# Nanobody substitutions at the interface with a bacterial methylated-DNA--protein-cysteine methyltransferase

The target is a bacterial methylated-DNA--protein-cysteine methyltransferase.

Target sequence: MSELQQRLITTPIAQLRLVASPRALVGVYFPDHRAASPPSYPEAGAHAILDLAIAELNEYFAGTRRSFTIPLEPRGTEFQRLVWAALTEIEFAGTRSYGQLAAAIGRPRAVRAVGAANARNPLSLVVPCHRVIGNDGALTGYAGGLERKRWLLAHELAHRPDAMFQLGSGF

Starting nanobody, numbered sequentially along the chain: EVQLVESGGGLVQPGRSLTLSCAASGFTFSIDVMGWYRQAPGKQRELVAAISNGLTYYADSVKGRFTISRDNAKNSIYLQMNSLRPEDTALYYCAARTRGRDPKVYWGQGTQVTVSS

This is the structural model for those sequences.
Amino acid sequence: MSELQQRLITTPIAQLRLVASPRALVGVYFPDHRAASPPSYPEAGAHAILDLAIAELNEYFAGTRRSFTIPLEPRGTEFQRLVWAALTEIEFAGTRSYGQLAAAIGRPRAVRAVGAANARNPLSLVVPCHRVIGNDGALTGYAGGLERKRWLLAHELAHRPDAMFQLGSGF
Amino acid sequence: EVQLVESGGGLVQPGRSLTLSCAASGFTFSIDVMGWYRQAPGKQRELVAAISNGLTYYADSVKGRFTISRDNAKNSIYLQMNSLRPEDTALYYCAARTRGRDPKVYWGQGTQVTVSS
């Protein structure tokens, strides 16, 4: 708690607030984050986790990084953490329905609860809740708003490493 | 089993339009992304346009001239190709990728577009 520090990073979609402990990334927040915003933390000086997170996010927005290696410590209930772990399995430029996500965690009837847990994801982008869509392909709520969700999905579609349908070719 | 069948190719004069169609059948699973690739003789296959969840992508060479769309009722995608140029001459392939943990990619057989005087 008292060990958490923050740093701001400018990206094409927002100025993001990154929150980390000495060992792991704890939060990635939009300036107008739909879920309850955490308090401000001291601005970091030298910080290995924040440096790594910034480098990887810059590469993500450049279209050259498709998965993250940053140590993560998402804080929440056991059920929330189960949902968030399943989100990390959704590949770059891939999507899942809420029903598919519920089935993947062995709780196929808990679709509404999965949606609620998805909406409370503390690690935007790095835990890819933006990759979850309605069963009919409709975009639904996102902590950063639907315009940013649309942007992220379009960005990933444009930078698919397998040219959408061929491994090893640029998209 | 998903099957993709392209149609609408042909010989056209520069500046004219064509509409390509791709009908998908045998879909017992969700499709995440559909799109059009093209391959000119001696060239690598290139992505022309893609559509996923209502979001579209276009190669720079076709932006403003080509439009991809999807008709869920007919389970089909289309490529409206306006202001065609000789450089657009190629074999055009429809492709689809399934949604899920182990995605599969399906390709059509292709439809030829030739733009010549």

All structures and effects on binding described here are computed, not measured.

## CDR3 and CDR2 around target F165 and T95

The first variant, R97Y, replaces a CDR3 arginine that lies against target F165, near the like charge of target R160. Predicted binding moves sharply downward from the reference (the best design so far, here the starting nanobody). The variant cannot be placed reliably on the target. Any relief of charge repulsion apparently fails to compensate for exchanging a flexible, charged side chain for a rigid ring.

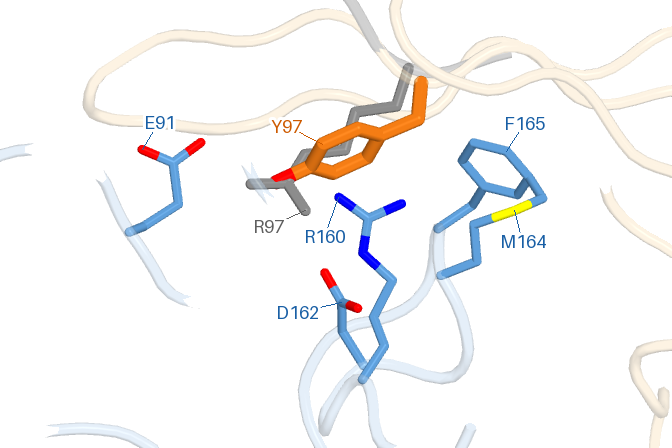
R97Y overlaid on the reference pose near target E91, R160, M164 and F165, with the old side chain gray, the new one orange and target residues blue. The close-ups each come from a single predicted structure, whose polar contacts are dashed; only those that persist from model to model count as bonds in the text.

R99Q alters a CDR3 arginine that hydrogen-bonds to target T95 and rests along target T95, R96 and Q100. The resulting complex is likely much looser than with the reference. No dependable binding mode emerges; glutamine can still form hydrogen bonds, but may lack the reach to span this surface.

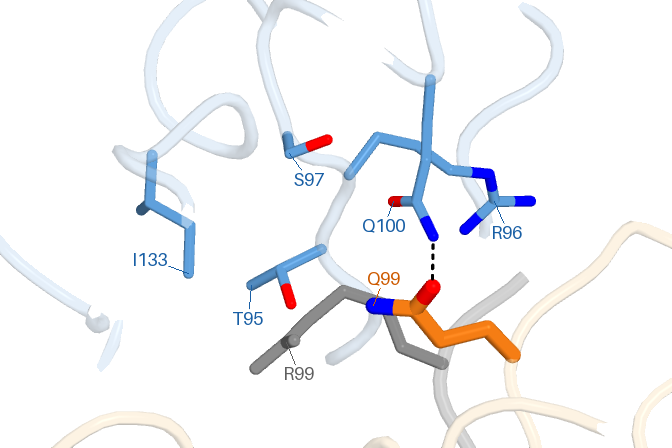
R99Q with target T95, R96, S97, Q100 and I133.

A50F enlarges a CDR2 alanine that touches target M164. Computed binding is far weaker. The modelled orientation is uncertain, but a phenyl ring plausibly overfills a space suited to a methyl group.

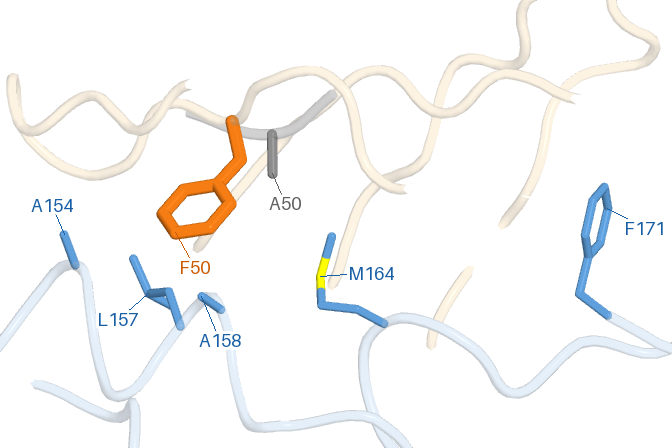
A50F with target A154, L157, A158 and M164.

V105M lengthens a CDR3 valine in contact with target F165. This variant is likely to bind much less avidly than the reference. It yields no trustworthy complex. Both residues are hydrophobic, which suggests that the compact, branched shape of valine matters.

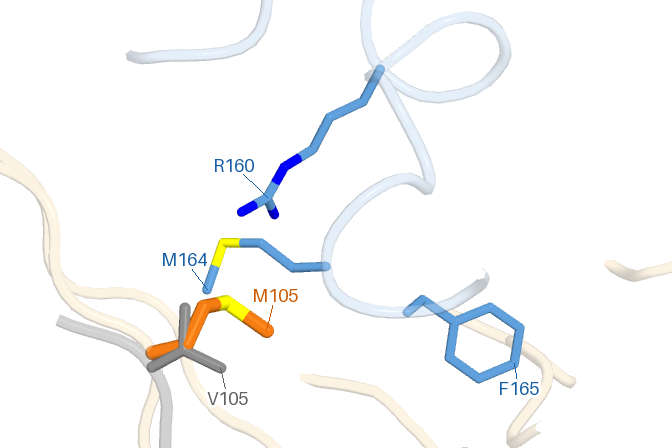
V105M with target R160, M164 and F165.

## The target helix around L153 and the base of CDR3

L55V shortens a CDR2 leucine that sits against the target's helical residues R150 and L153. With this substitution, the nanobody is predicted to outbind the reference, and L55V is carried forward. V55 contacts target L153 and A154, while binder R99 gains a backbone hydrogen bond to target Q100. The shorter hydrophobic group may let the nanobody settle more closely against the helix.

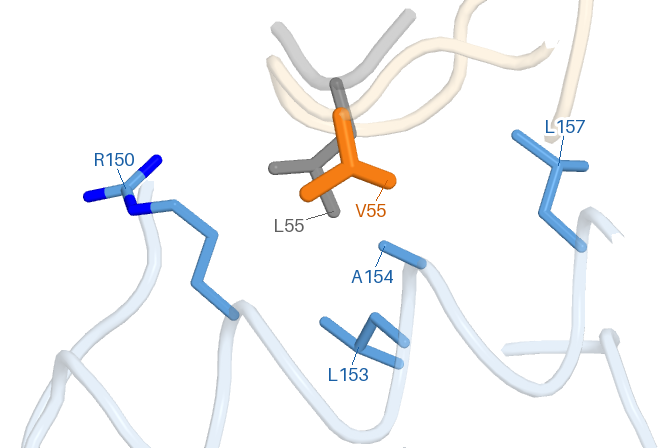
L55V with target R150, L153, A154 and L157.

A96W replaces a CDR3 alanine that only grazes target F165. Predicted binding moves upward, and the reference becomes L55V/A96W. W96 has similarly marginal contact with target F165, although binder framework residue L47 now meets target R160. The tryptophan's own contacts do not explain the gain; an indirect effect on CDR3 conformation is possible.

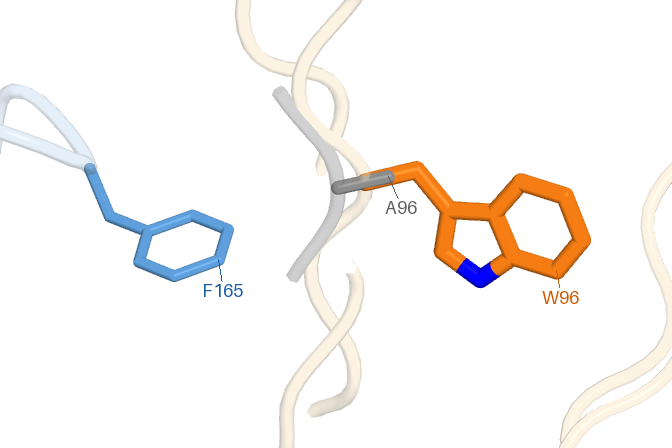
A96W with target F165.

V55Y puts an aromatic ring in place of the binder valine that contacts target L153 and A154. The complex is likely far looser than with the reference, and its geometry is unresolved. With valine preferred over both leucine and tyrosine, this helix face appears to suit a small nonpolar partner.

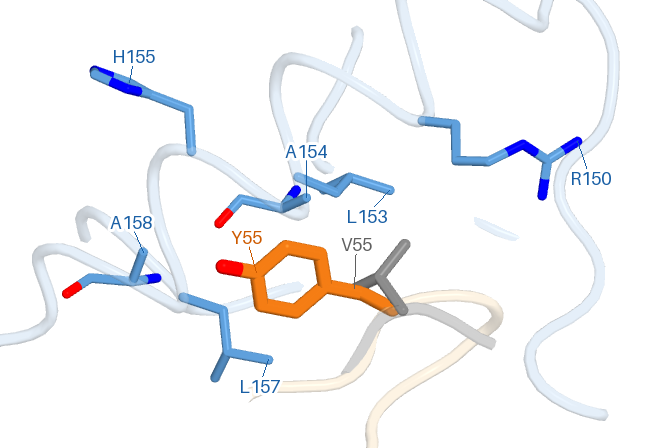
V55Y overlaid on the reference pose near target R150, L153, A154 and L157.

## Loop positions facing target R96, Q100 and L157

G100W adds a bulky side chain to a CDR3 glycine that, in the reference, only brushes target E91, T95, R96 and Q100. The calculation gives much weaker binding. No convincing arrangement is found, possibly because the loop needs a backbone conformation most accessible to glycine.

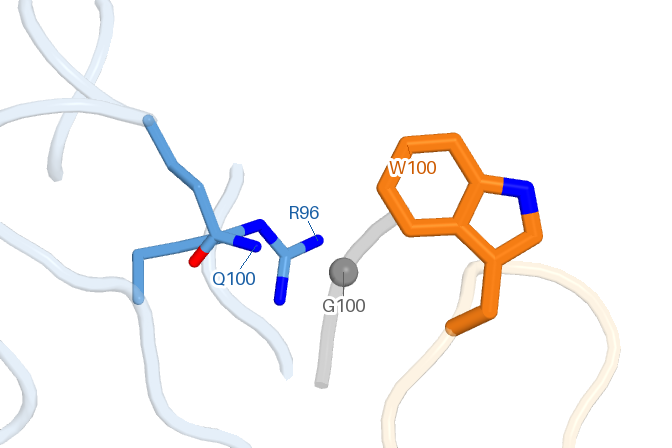
G100W with target R96 and Q100.

S52I replaces a CDR2 serine that makes slight contact with target L157. The variant is expected to bind far less avidly than the reference. Its placement is uncertain. Although isoleucine is chemically compatible with a neighboring leucine, there may be too little room for it, or the serine hydroxyl may support the loop.

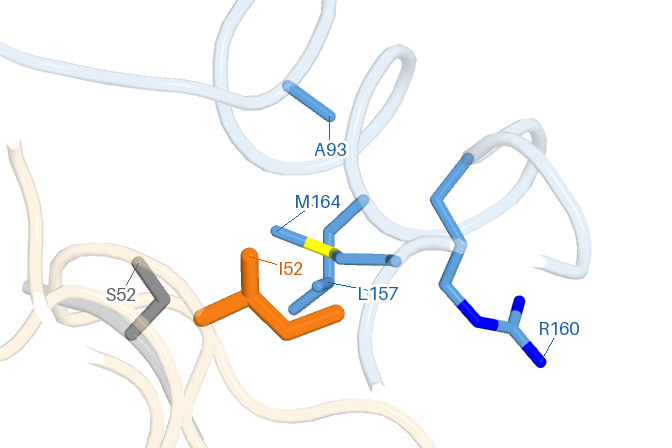
S52I overlaid on the reference pose near target A93, L157, R160 and M164.

R99G removes the side chain from binder R99, which now contacts target I133 as well as T95, R96 and Q100, with hydrogen bonds to T95 and Q100. A nanobody bearing it is predicted to fall far short of the reference. No reliable complex is obtained, consistent with the loss of an extended anchor and perhaps a more mobile loop.

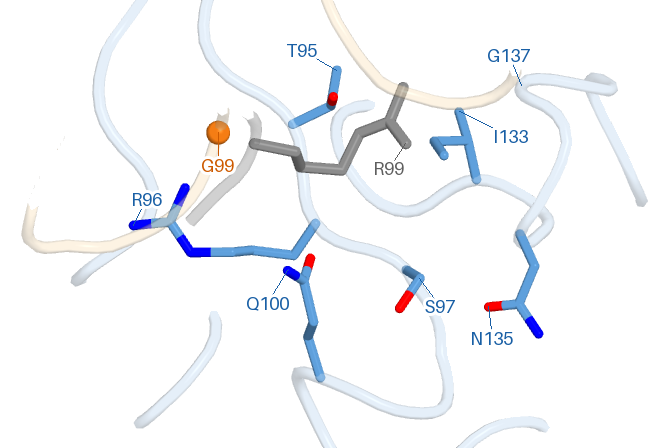
R99G overlaid on the reference pose near target T95, R96, Q100 and I133.

G100Y places tyrosine at the CDR3 glycine that skims target E91, T95, R96 and Q100. The predicted change in binding is steeply downward. Y100 makes a backbone hydrogen bond to target R96, so its contacts do not account for the loss. As with tryptophan, the cost may lie in loop geometry.

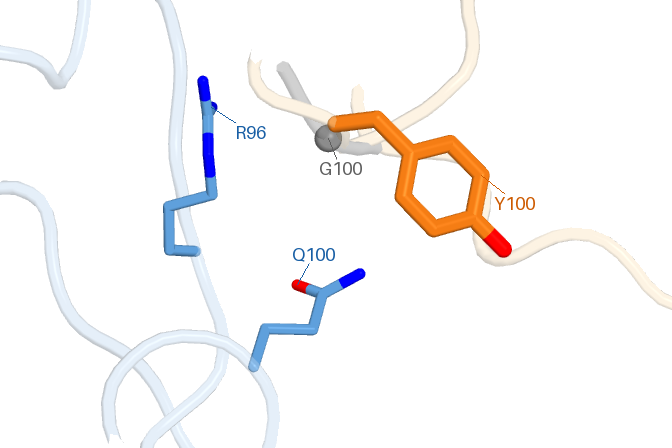
G100Y with target R96 and Q100.

R99N substitutes a short amide for the binder arginine spanning target T95, R96, Q100 and I133. This complex is likely much looser than that of the reference, and it has no well-defined structure in the model. Glutamine, glycine and asparagine all fare poorly here, suggesting a need for arginine's length, its guanidinium group, or both.

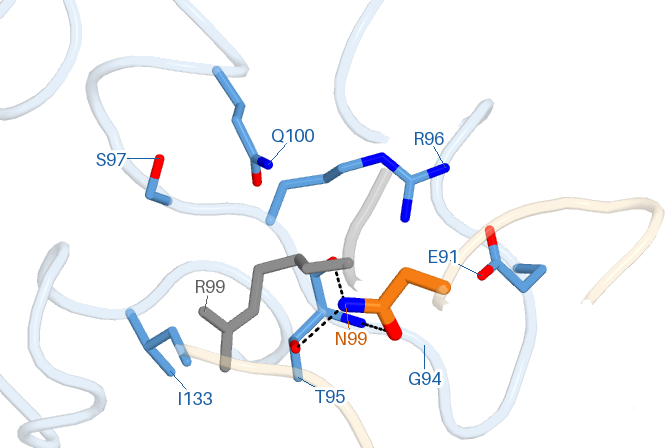
R99N with target T95, R96, Q100 and I133.

## CDR1 and CDR2 near target T95 and R160

D32Q neutralizes a CDR1 aspartate that hydrogen-bonds to both the side chain and backbone of target T95, close to the acidic target E91. Much weaker binding is computed. The variant has no credible docking geometry. A short carboxylate probably fits these hydrogen-bond donors well enough to outweigh the nearby like charge.

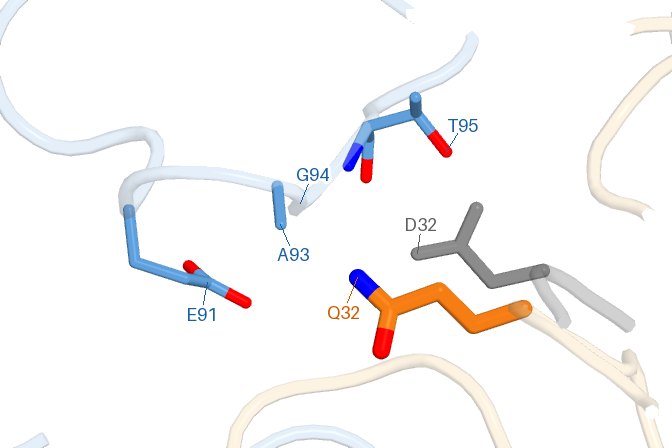
D32Q with target E91, A93, G94 and T95.

Y57R replaces a CDR2 tyrosine lying across target L157, A158 and R160. The variant is likely to bind far less avidly than the reference. Its contacts cannot be assigned with confidence, but arginine may both sacrifice aromatic packing and repel target R160.

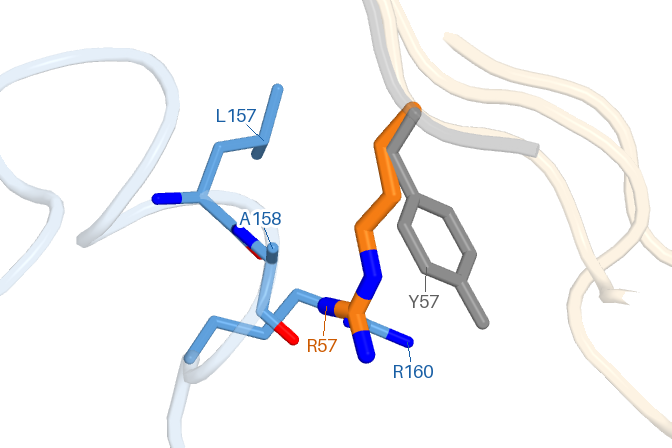
Y57R overlaid on the reference pose near target L157, A158 and R160.

G35D introduces a carboxylate at a CDR1 glycine that scarcely reaches target F165. With it included, the nanobody is predicted to underperform the reference by a wide margin. D35 forms a salt bridge with target R160, but the binder shifts. Binder D32 loses a hydrogen bond to target T95, and binder V33 exchanges target M164 and F165 for L157. Binder R97 and R99 also approach the like charges of target R160 and R96, respectively. The new ion pair seems to be worth less than the arrangement it disrupts.

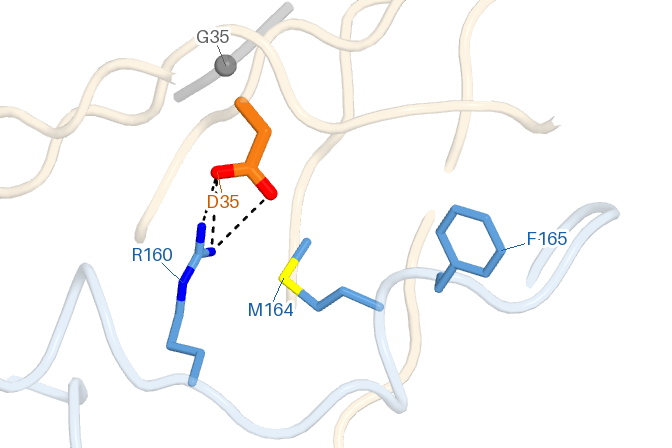
G35D with target R160, M164 and F165.

## The CDR3 tip near target E89

R101W replaces a CDR3 arginine that forms a salt bridge with target E89. Predicted binding moves upward, and R101W joins L55V/A96W in the reference. W101 nestles against target E89, I90, R96, L101 and A104. Target T95 also gains packing from binder D32 and a hydrogen bond from binder N53. Covering this partly hydrophobic patch with an indole probably contributes more than the salt bridge, whose charges must compete with water.

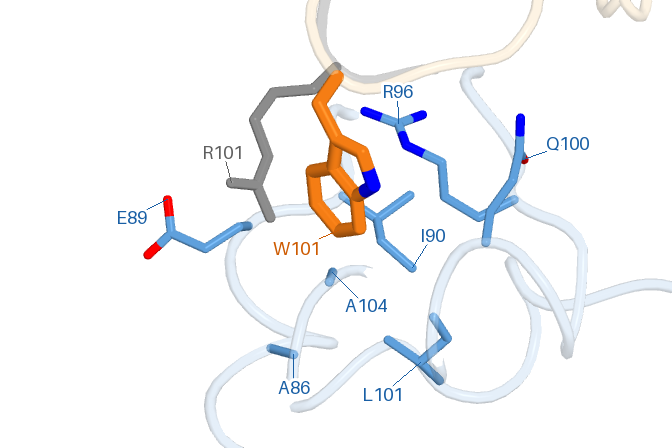
R101W with target E89, I90, R96, L101 and A104.

## CDR2 beside target L157

A50I enlarges the binder alanine that, in the current reference, rests on target L157. The complex is likely far looser than with the reference. I50 touches target L157, P161 and F165, and binder S52 gains contact with target L157. However, binder L47 and Y57 trade target R160 for P161, and binder N53 loses target I133. Taken with A50F, this suggests that bulk here disturbs the surrounding fit even when the new side chain finds partners.

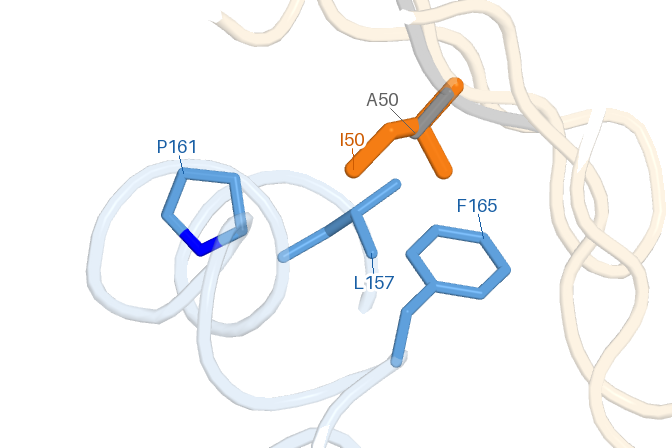
A50I with target L157, P161 and F165.

S52D places a negative charge at the binder serine bordering target L157. Binding is computed to be far weaker, and no secure orientation is found. Burying a carboxylate beside leucine may be costly, although the similar result with isoleucine points to limited space or a role for the serine hydroxyl.

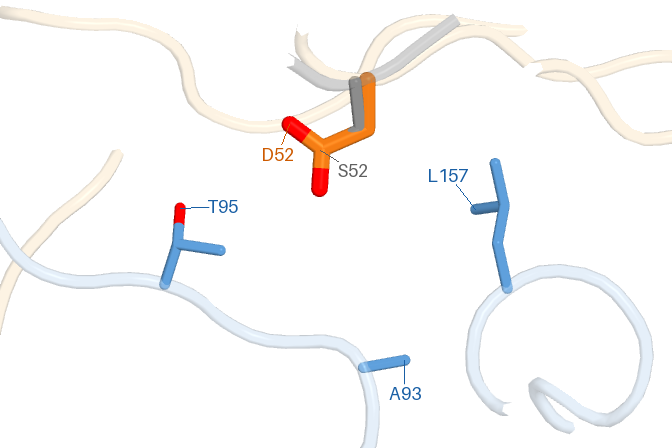
S52D with target A93, T95 and L157.

## The interface as a whole

The best design is L55V/A96W/R101W. It is predicted to bind far better than the starting nanobody, and its interface is modelled with confidence.

Final sequence: EVQLVESGGGLVQPGRSLTLSCAASGFTFSIDVMGWYRQAPGKQRELVAAISNGVTYYADSVKGRFTISRDNAKNSIYLQMNSLRPEDTALYYCAWRTRGWDPKVYWGQGTQVTVSS

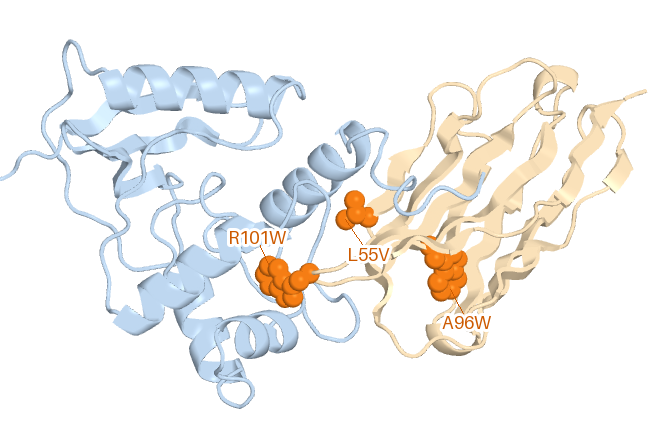
The final complex, with the target pale blue, the binder pale orange and the side chains that differ from the start as orange spheres.

The predictions favor a binder that engages several neighboring surfaces with distinct chemistry. At the target loop around T95, they favor a short carboxylate at binder position 32 and a long arginine at 99, with binder N53 adding a hydrogen bond. Glycine is preferred to aromatic residues at binder position 100, whereas tryptophan at 101 suits the patch around target I90, L101 and A104.

Along the target helix from R150 to A158, the favored CDR2 combines small residues (A50, S52 and V55) with an aromatic Y57. Target F165 is surrounded by binder V33, Y37, A95, R97, V105 and W107. Of these, only R97 and V105 are tested, and both are preferred to their replacements; R97 also forms a salt bridge with target E91 in the final model. Binder W96 is favored for reasons its contacts leave open.

The predictions disfavor added bulk at binder positions 50, 52, 55 and 100, shorter residues at 99, acidic residues at 35 and 52, and arginine at 57. Neither removing a nearby like charge nor adding a salt bridge is enough to improve predicted binding. They favor reserving large hydrophobic groups for sites that can accommodate them while the hydrogen bonds to target T95 and the packing around target F165 stay intact.